# Reading a nanobody's interface with a glutaredoxin

A glutamate juts from a helix beside a pair of leucines, placing a negative charge at the edge of a greasy patch. This surface belongs to our target, a glutaredoxin family protein from Exiguobacterium. Every structure here is computed, and every verdict on binding is drawn from those models, with nothing measured.

Target sequence: MKITVYTSENCTFCKLQKEFMLEKGLNYTNVNIYESKEKFDAFKSEDGIGTPLTIVEKDNGEKVKIHGFNLLEIEKQLQLSDNN

Starting nanobody: QVQLQESGGGLVQAGGSLRLSCAVSGITISKYSFYWYRQAPGKQRELVAIIRKSGLIGYADSAKGRFTISRDNTKNTVYLQMDNLKPEDTAVYYCNADLGRRRYWGQGTQVTVSS

Co-folded model of the target and the binder:
């Protein structure tokens, strides 16, 4: 399973998501969309509109795009919580 | 046993203010992250505000500039100050704690904003 998070520097929710993912022990690739044209183009190729954008590529070949800051959806897709 | 109890909801005119409280028992709030969510009839539950245990705070776009999340560790209570309320803020508001493997939810408090 591969997780990519597209972020930007002045993005409070990107910081909140990074803290959340580190607290949960999740390995992910951070892509700052403004570090280069190549990184921005990659973001746009994933239909990026705003940050954070989370791409989950599961081992079964399933690809999920999570637009914006949505911790409940991240937990659901990654089976991190029972959601009492 | 962990319990979250919301209070402070009610009926308020547009432009008015309410302060929601989430009284927490069974855990020390400074060690955990807390969230306010809301759910209007027929809609999905949506994030309103977050305060991480680190003190980092975030707001949904619908709440920015009008709502303020805070906590009082001596009262073991998390707050949501809601100012300049609008009819679209009408919803049941839920306090939520992330304890790692399990999230705990309060029972909710109704906020109704009349025009």
């Amino acid at each position: 399973m591969k997780i990519t998070v597209y972020t930007s520097e002045n993005c409070t929710f990107c910081k909140l998501q990074k803290e959340f993912m580190l607290e949960k022990g999740l390995n992910y690739t951070n892509v700052n969309i403004y570090e280069s044209k190549e990184k921005f183009d990659a973001f746009k190729s994933e239909d990026g509109i705003g940050t954070p954008l989370t791409i989950v590529e599961k081992d079964n070949g399933e690809k999920v795009k999570i637009h914006g800051f949505n911790l409940l959806e991240i937990e659901k897709q990654l089976q991190l919580s029972d959601n009492n | 046993q962990v319990q979250l109890q919301e209070s402070g909801g009610g009926l308020v005119q547009a432009g008015g203010s309410l302060r929601l409280s989430c009284a927490v028992s069974g855990i020390t709030i400074s060690k955990y992250s807390f969230y306010w969510y809301r759910q209007a009839p027929g809609k999905q539950r949506e994030l309103v505000a977050i305060i991480r245990k680190s003190g980092l705070i975030g707001y949904a776009d619908s709440a920015k500039g009008r709502f303020t999340i805070s906590r009082d560790n001596t009262k073991n209570t998390v707050y949501l100050q809601m100012d300049n309320l609008k009819p679209e803020d009408t919803a049941v508001y839920y306090c939520n704690a992330d304890l790692g493997r399990r999230r705990y939810w309060g029972q909710g408090t109704q906020v109704t904003v009349s025009s």

Residues are numbered sequentially along each chain, without an antibody numbering scheme. Each step mutates the nanobody and compares it with the parent sequence, the best design up to that point.

## CDR3 and the helix bearing the target's Glu75

Is Arg103Leu, in CDR3, an upgrade over the parent sequence for binding? Prediction: no, it is a large downgrade. The arginine lies against the target's Leu72 and Glu75 and forms a salt bridge with Glu75. Leucine offers a greasy surface but no charge, and the variant has no reliable pose.

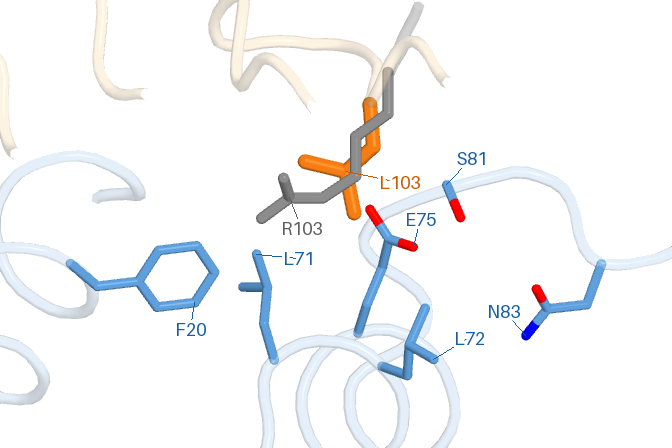
Arg103Leu near the target's Leu72 and Glu75, with the old side chain gray, the new one orange and target residues blue. Only one of the repeated predictions is pictured each time, with dashes for its possible hydrogen bonds; a bond that most other predictions lack is treated as absent in the text.

True or false: would Arg103Phe outperform the parent sequence in binding? Prediction: false, it would underperform. An aromatic ring cannot replace the salt bridge to the target's Glu75 either, and again the model finds no dependable placement. Hydrophobic bulk alone seems insufficient, so Arg103 stays.

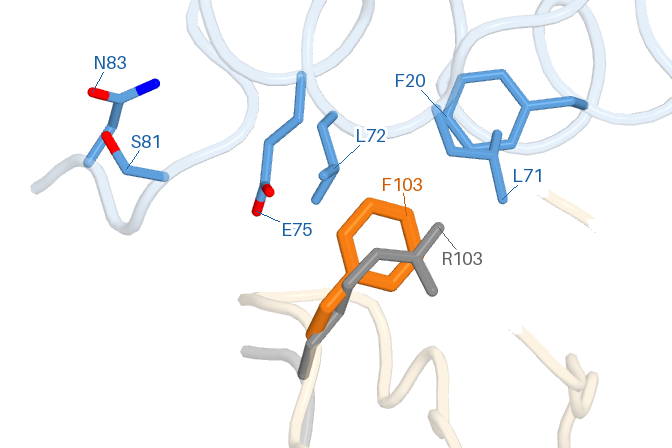
Arg103Phe near the target's Leu72 and Glu75.

## CDR2 and the target's acidic helix face

Is Arg52His, in CDR2, harmful or helpful to the complex? Prediction: very helpful. Arginine rests on the target's Leu16, Glu19 and Phe20, with salt bridges to Glu19 and Glu23. Histidine keeps the Leu16 and Glu19 packing and hydrogen-bonds to Glu23.

The binder's Leu56 also gains contact with the target's Thr12, while hydrogen bonds from the binder's Ser54 to Glu19 and from its Arg101 to Asp82 disappear. A compact ring may seat the loop better, even at the cost of salt bridges. His52 joins the parent sequence.

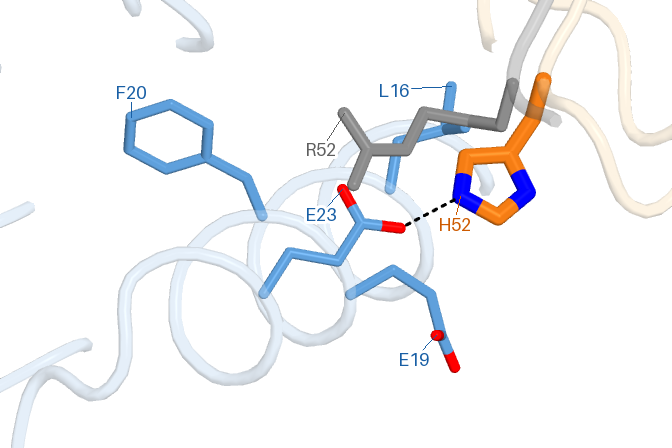
Arg52His with the target's Leu16, Glu19, Phe20 and Glu23.

Might the variant with Lys53Arg in CDR2 and Leu99Val in CDR3 bind more poorly? Prediction: no, it should bind better. Arg53 keeps lysine's salt bridge to the target's Glu23 and adds packing against it. Neither residue at 99 touches the target consistently, but the nearby Arg101 regains its backbone hydrogen bond to the target's Asp82. Credit cannot be divided between the mutations, and both carry forward.

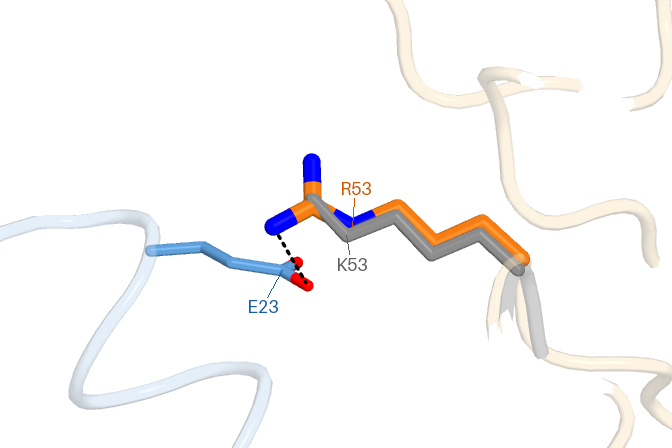
Lys53Arg beside the target's Glu23.

## Polar contacts across both loops

Is Arg101Tyr, in CDR3, an upgrade for binding? Prediction: no, it is a steep downgrade. Arginine hydrogen-bonds to the backbone of the target's Gln79 and holds Asp82 through packing, a salt bridge and a backbone hydrogen bond. Tyrosine keeps no lasting contact, suggesting that this loop of the target favors a flexible, positive partner.

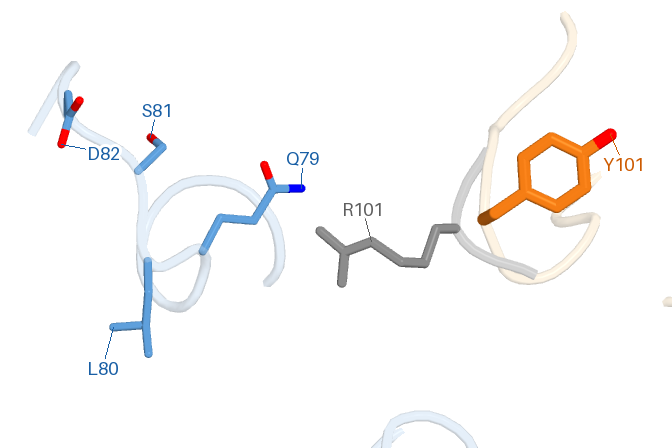
Arg101Tyr beside the target's Gln79 through Asp82.

True or false: would His52Lys outperform the parent sequence in binding? Prediction: false, it would fall far short. Lysine still lies on the target's Leu16 and Glu19, and forms a salt bridge with Glu23. However, the binder's Arg53 loses its own bridge to Glu23, and its Asp98 now sits near that like charge. The binder's Leu56 trades Thr12 for Lys15, and Ser54 regains its bond to Glu19.

Both long, positive residues fare worse than histidine at 52, so fit probably matters more than charge. His52 remains.

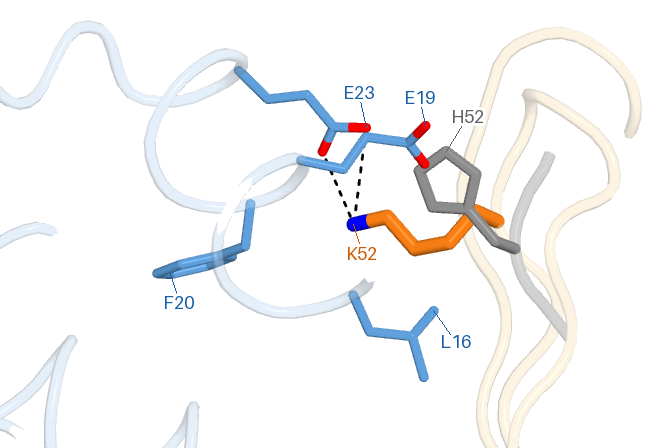
His52Lys with the target's Leu16, Glu19, Phe20 and Glu23.

Is Asp98Ser, in CDR3, harmful or helpful to the complex? Prediction: helpful. Aspartate forms a salt bridge with the target's Lys24 but also lies near the negative Glu75. Serine hydrogen-bonds to Lys24 without that repulsion, which plausibly outweighs losing the bridge and some packing between the binder's Arg103 and Glu75. Ser98 enters the parent sequence.

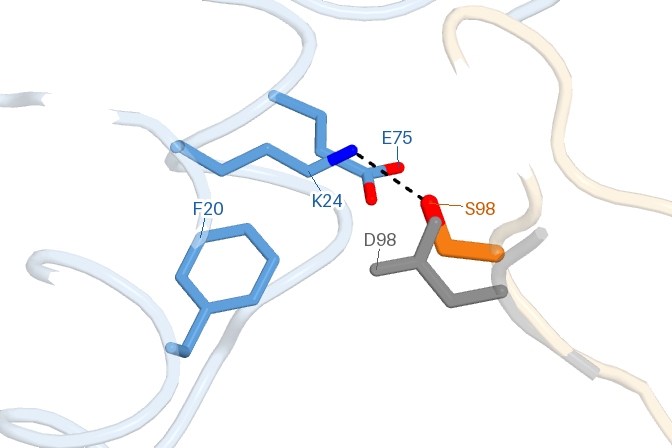
Asp98Ser with the target's Phe20, Lys24 and Glu75.

Might Tyr59Asn, in CDR2, weaken binding? Prediction: no, binding should be similar. Both residues only graze the target's Phe13, so there seems little to gain or lose. The parent sequence keeps Tyr59.

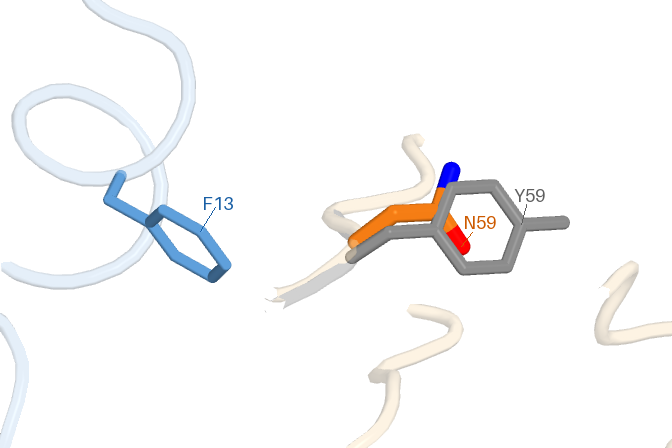
Tyr59Asn near the target's Phe13.

Is Arg103Lys an upgrade for binding? Prediction: no, it is a major downgrade. In the current parent, arginine lies on the target's Leu72, pairs with Glu75 and makes a backbone hydrogen bond to Asn83. Lysine preserves the charge, yet yields no trustworthy pose. Arginine's reach and its flat guanidinium group, rich in hydrogen-bond donors, may matter as well.

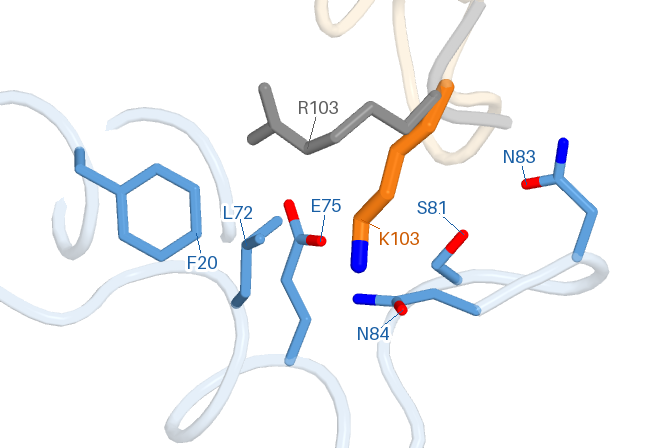
Arg103Lys, laid onto the parent's pose, near the target's Leu72, Glu75 and Asn83.

## CDR2 packing and the CDR3 contacts

True or false: would Leu56Ile, in CDR2, outperform the parent sequence in binding? Prediction: false, the two would roughly tie. Leucine touches the target's Thr12 and Leu16, whereas isoleucine touches only Leu16. The Thr12 contact appears dispensable, and Leu56 stays.

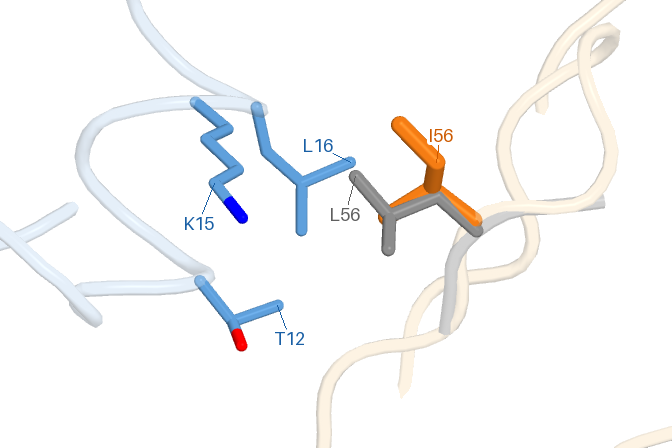
Leu56Ile with the target's Thr12, Lys15 and Leu16.

Is Leu56Gln together with Arg103Thr harmful or helpful to the complex? Prediction: very harmful. Glutamine keeps the target's Leu16 but loses Thr12. The short threonine hydrogen-bonds to Glu75, giving up the salt bridge and the contacts with Leu72 and Asn83. The binder's Arg101 also releases Asp82, which pairs with the binder's Arg102 instead. Earlier steps make position 103 the likelier cause, though neither mutation is tested alone.

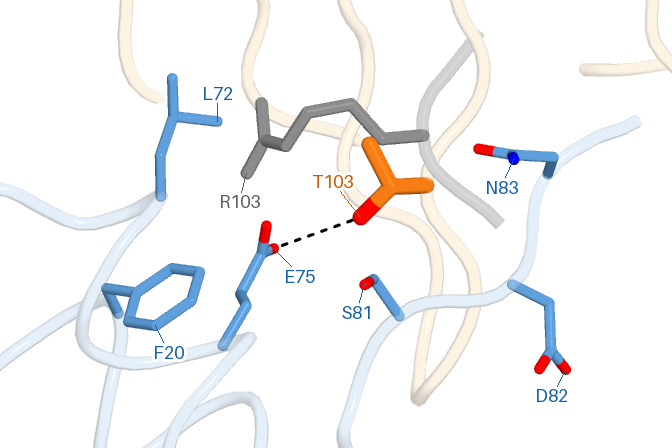
Arg103Thr with the target's Leu72, Glu75, Asp82 and Asn83.

Might Ile57Leu in CDR2, combined with Arg103Lys, weaken binding? Prediction: yes, much poorer binding is expected. Ile57 only brushes the target's Thr12 and Leu16, and the variant has no reliable pose to inspect. Arg103Lys alone behaves similarly, so we learn only that Leu57 does not rescue it.

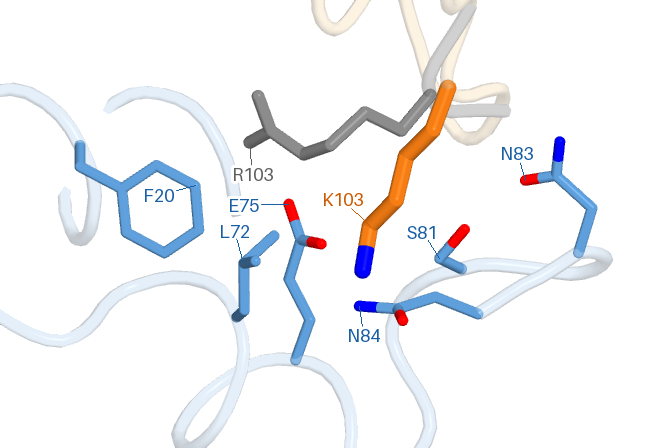
Arg103Lys in the double mutant, laid onto the parent's pose, near the target's Leu72 and Glu75.

Is Tyr35Lys in CDR1, combined with Arg101Asp, an upgrade for binding? Prediction: no, it is a large downgrade. The nanobody adopts a different pose. Where tyrosine rests on the target's Leu71, lysine lies against Glu75 and near the like-charged Lys24. Asp101 loses the hold on Gln79 and Asp82 and scarcely reaches Leu80. This step cannot separate the two effects.

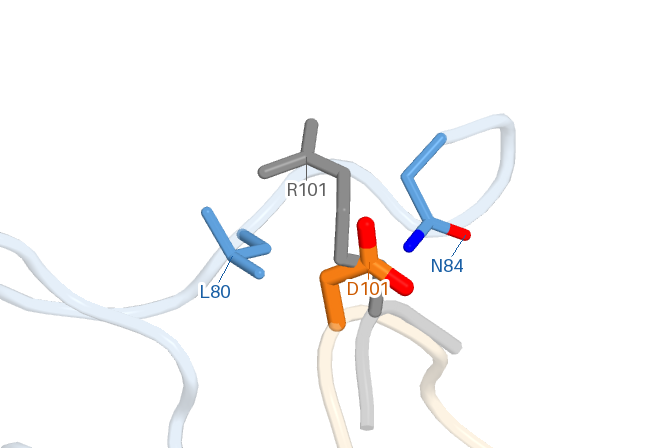
Arg101Asp near the target's Leu80 and Asn84, with the old binder laid onto the new pose.

True or false: would Arg101Asp alone outperform the parent sequence in binding? Prediction: false, it would underperform badly. The backbone hydrogen bond to the target's Asp82 survives, but the salt bridge, packing and Gln79 bond vanish. As with tyrosine, the missing arginine side chain is the likely reason, and a negative charge is a poor match for Asp82.

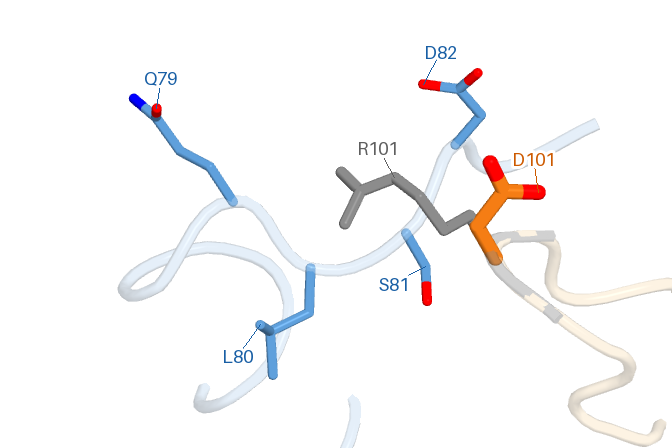
Arg101Asp beside the target's Gln79 through Asp82.

Is Ser98Trp together with Gly100Asp, both in CDR3, harmful or helpful to the complex? Prediction: harmful. Tryptophan gains packing on the target's Glu75, Leu80 and Ser81, while Asp100 hardly touches Asp82. Both positions lose their hydrogen bonds to the target's Lys24, which now lies near the binder's positive Arg103. The bonds from Arg101 to Gln79 and from Arg103 to Asn83 also go. Added bulk seems to disturb a polar network, but either mutation could be responsible.

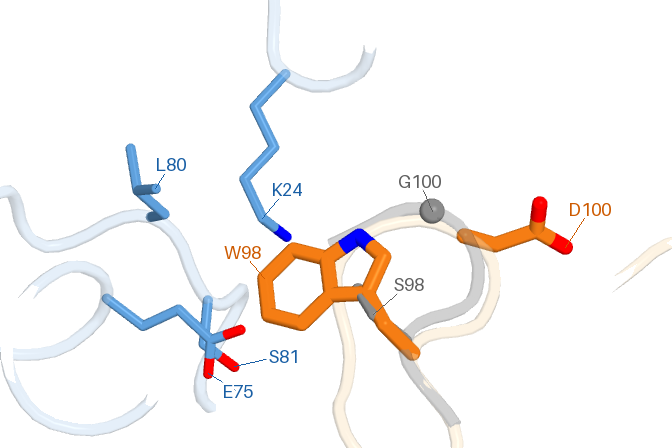
Ser98Trp and Gly100Asp with the target's Lys24, Glu75, Leu80 and Ser81.

## The target's hydrophobic surface

Might Ile50Val, in CDR2, weaken binding? Prediction: no, binding should be about the same. Isoleucine sits against the target's Leu16 and Phe69, while the shorter valine only skims Phe13 and Leu16. The binder's Tyr35 picks up Phe69, perhaps compensating. Ile50 is retained.

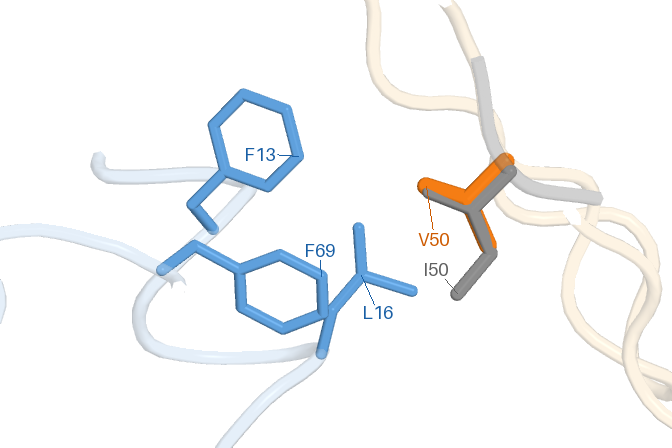
Ile50Val with the target's Phe13, Leu16 and Phe69.

Is Gly58His, in CDR2, an upgrade for binding? Prediction: no, it is a severe downgrade. Glycine makes only faint contact with the target's Thr12, Phe13 and Leu16, and the histidine variant has no dependable pose. The contacts do not explain this, though a ring may lack room or strain a backbone suited to glycine.

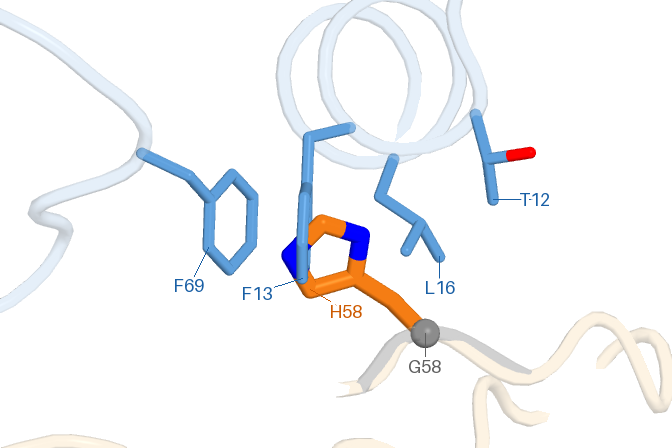
Gly58His, laid onto the parent's pose, near the target's Thr12, Phe13, Leu16 and Phe69.

True or false: would Tyr35Lys alone outperform the parent sequence in binding? Prediction: false, it would do far worse. The pose changes and the packing on the target's Leu71 is lost. Lysine gains a salt bridge to Glu75 but also approaches Lys24. A new ion pair apparently cannot replace the aromatic contact, so Tyr35 stays.

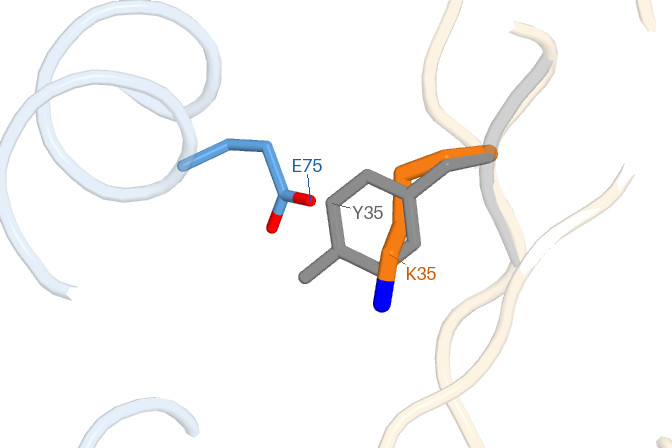
Tyr35Lys near the target's Glu75, with the old binder laid onto the new pose.

## What this target favors

The best design carries Arg52His, Lys53Arg, Asp98Ser and Leu99Val. It has a confidently modelled interface and is predicted to bind far better than the start.

Best nanobody: QVQLQESGGGLVQAGGSLRLSCAVSGITISKYSFYWYRQAPGKQRELVAIIHRSGLIGYADSAKGRFTISRDNTKNTVYLQMDNLKPEDTAVYYCNASVGRRRYWGQGTQVTVSS

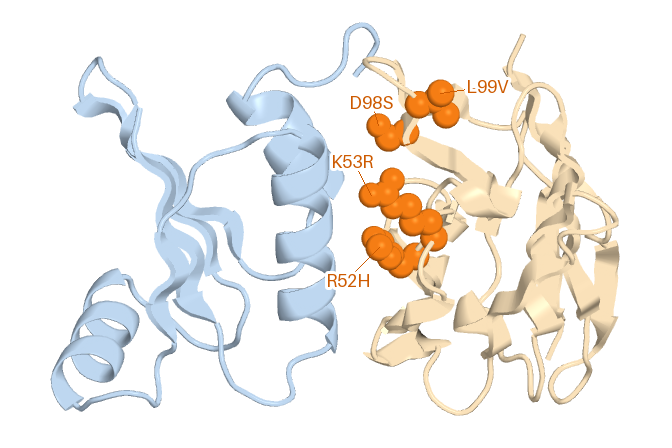
The whole complex, with the target pale blue, the binder pale orange and side chains that differ from the start as orange spheres.

The predictions favor two arginines in CDR3: Arg103 for the target's Leu72 and Glu75, and Arg101 for its Gln79 and Asp82. Every variant replacing either fares worse, even with lysine at 103. Nearby, they favor a small, neutral Ser98, which joins the backbone of Gly100 in hydrogen-bonding to the target's Lys24.

In CDR2 they favor a compact histidine at 52 against the target's Leu16 and Glu19, and glycine at 58. Positions 50 and 56 tolerate similar aliphatic residues, and 59 accepts asparagine. Arg53 and Val99 help as a pair, but neither makes a steady contact in the final model.

The binder's Tyr35 covers the target's Leu71, while the untested framework residues Tyr37 and Trp105 cover Leu72, and Leu47 covers Phe13 and Phe69. The predictions favor preserving this hydrophobic cover, and avoiding lysine at 35, long positive side chains at 52 and acidic ones at 98 or 101, even where a new salt bridge is on offer.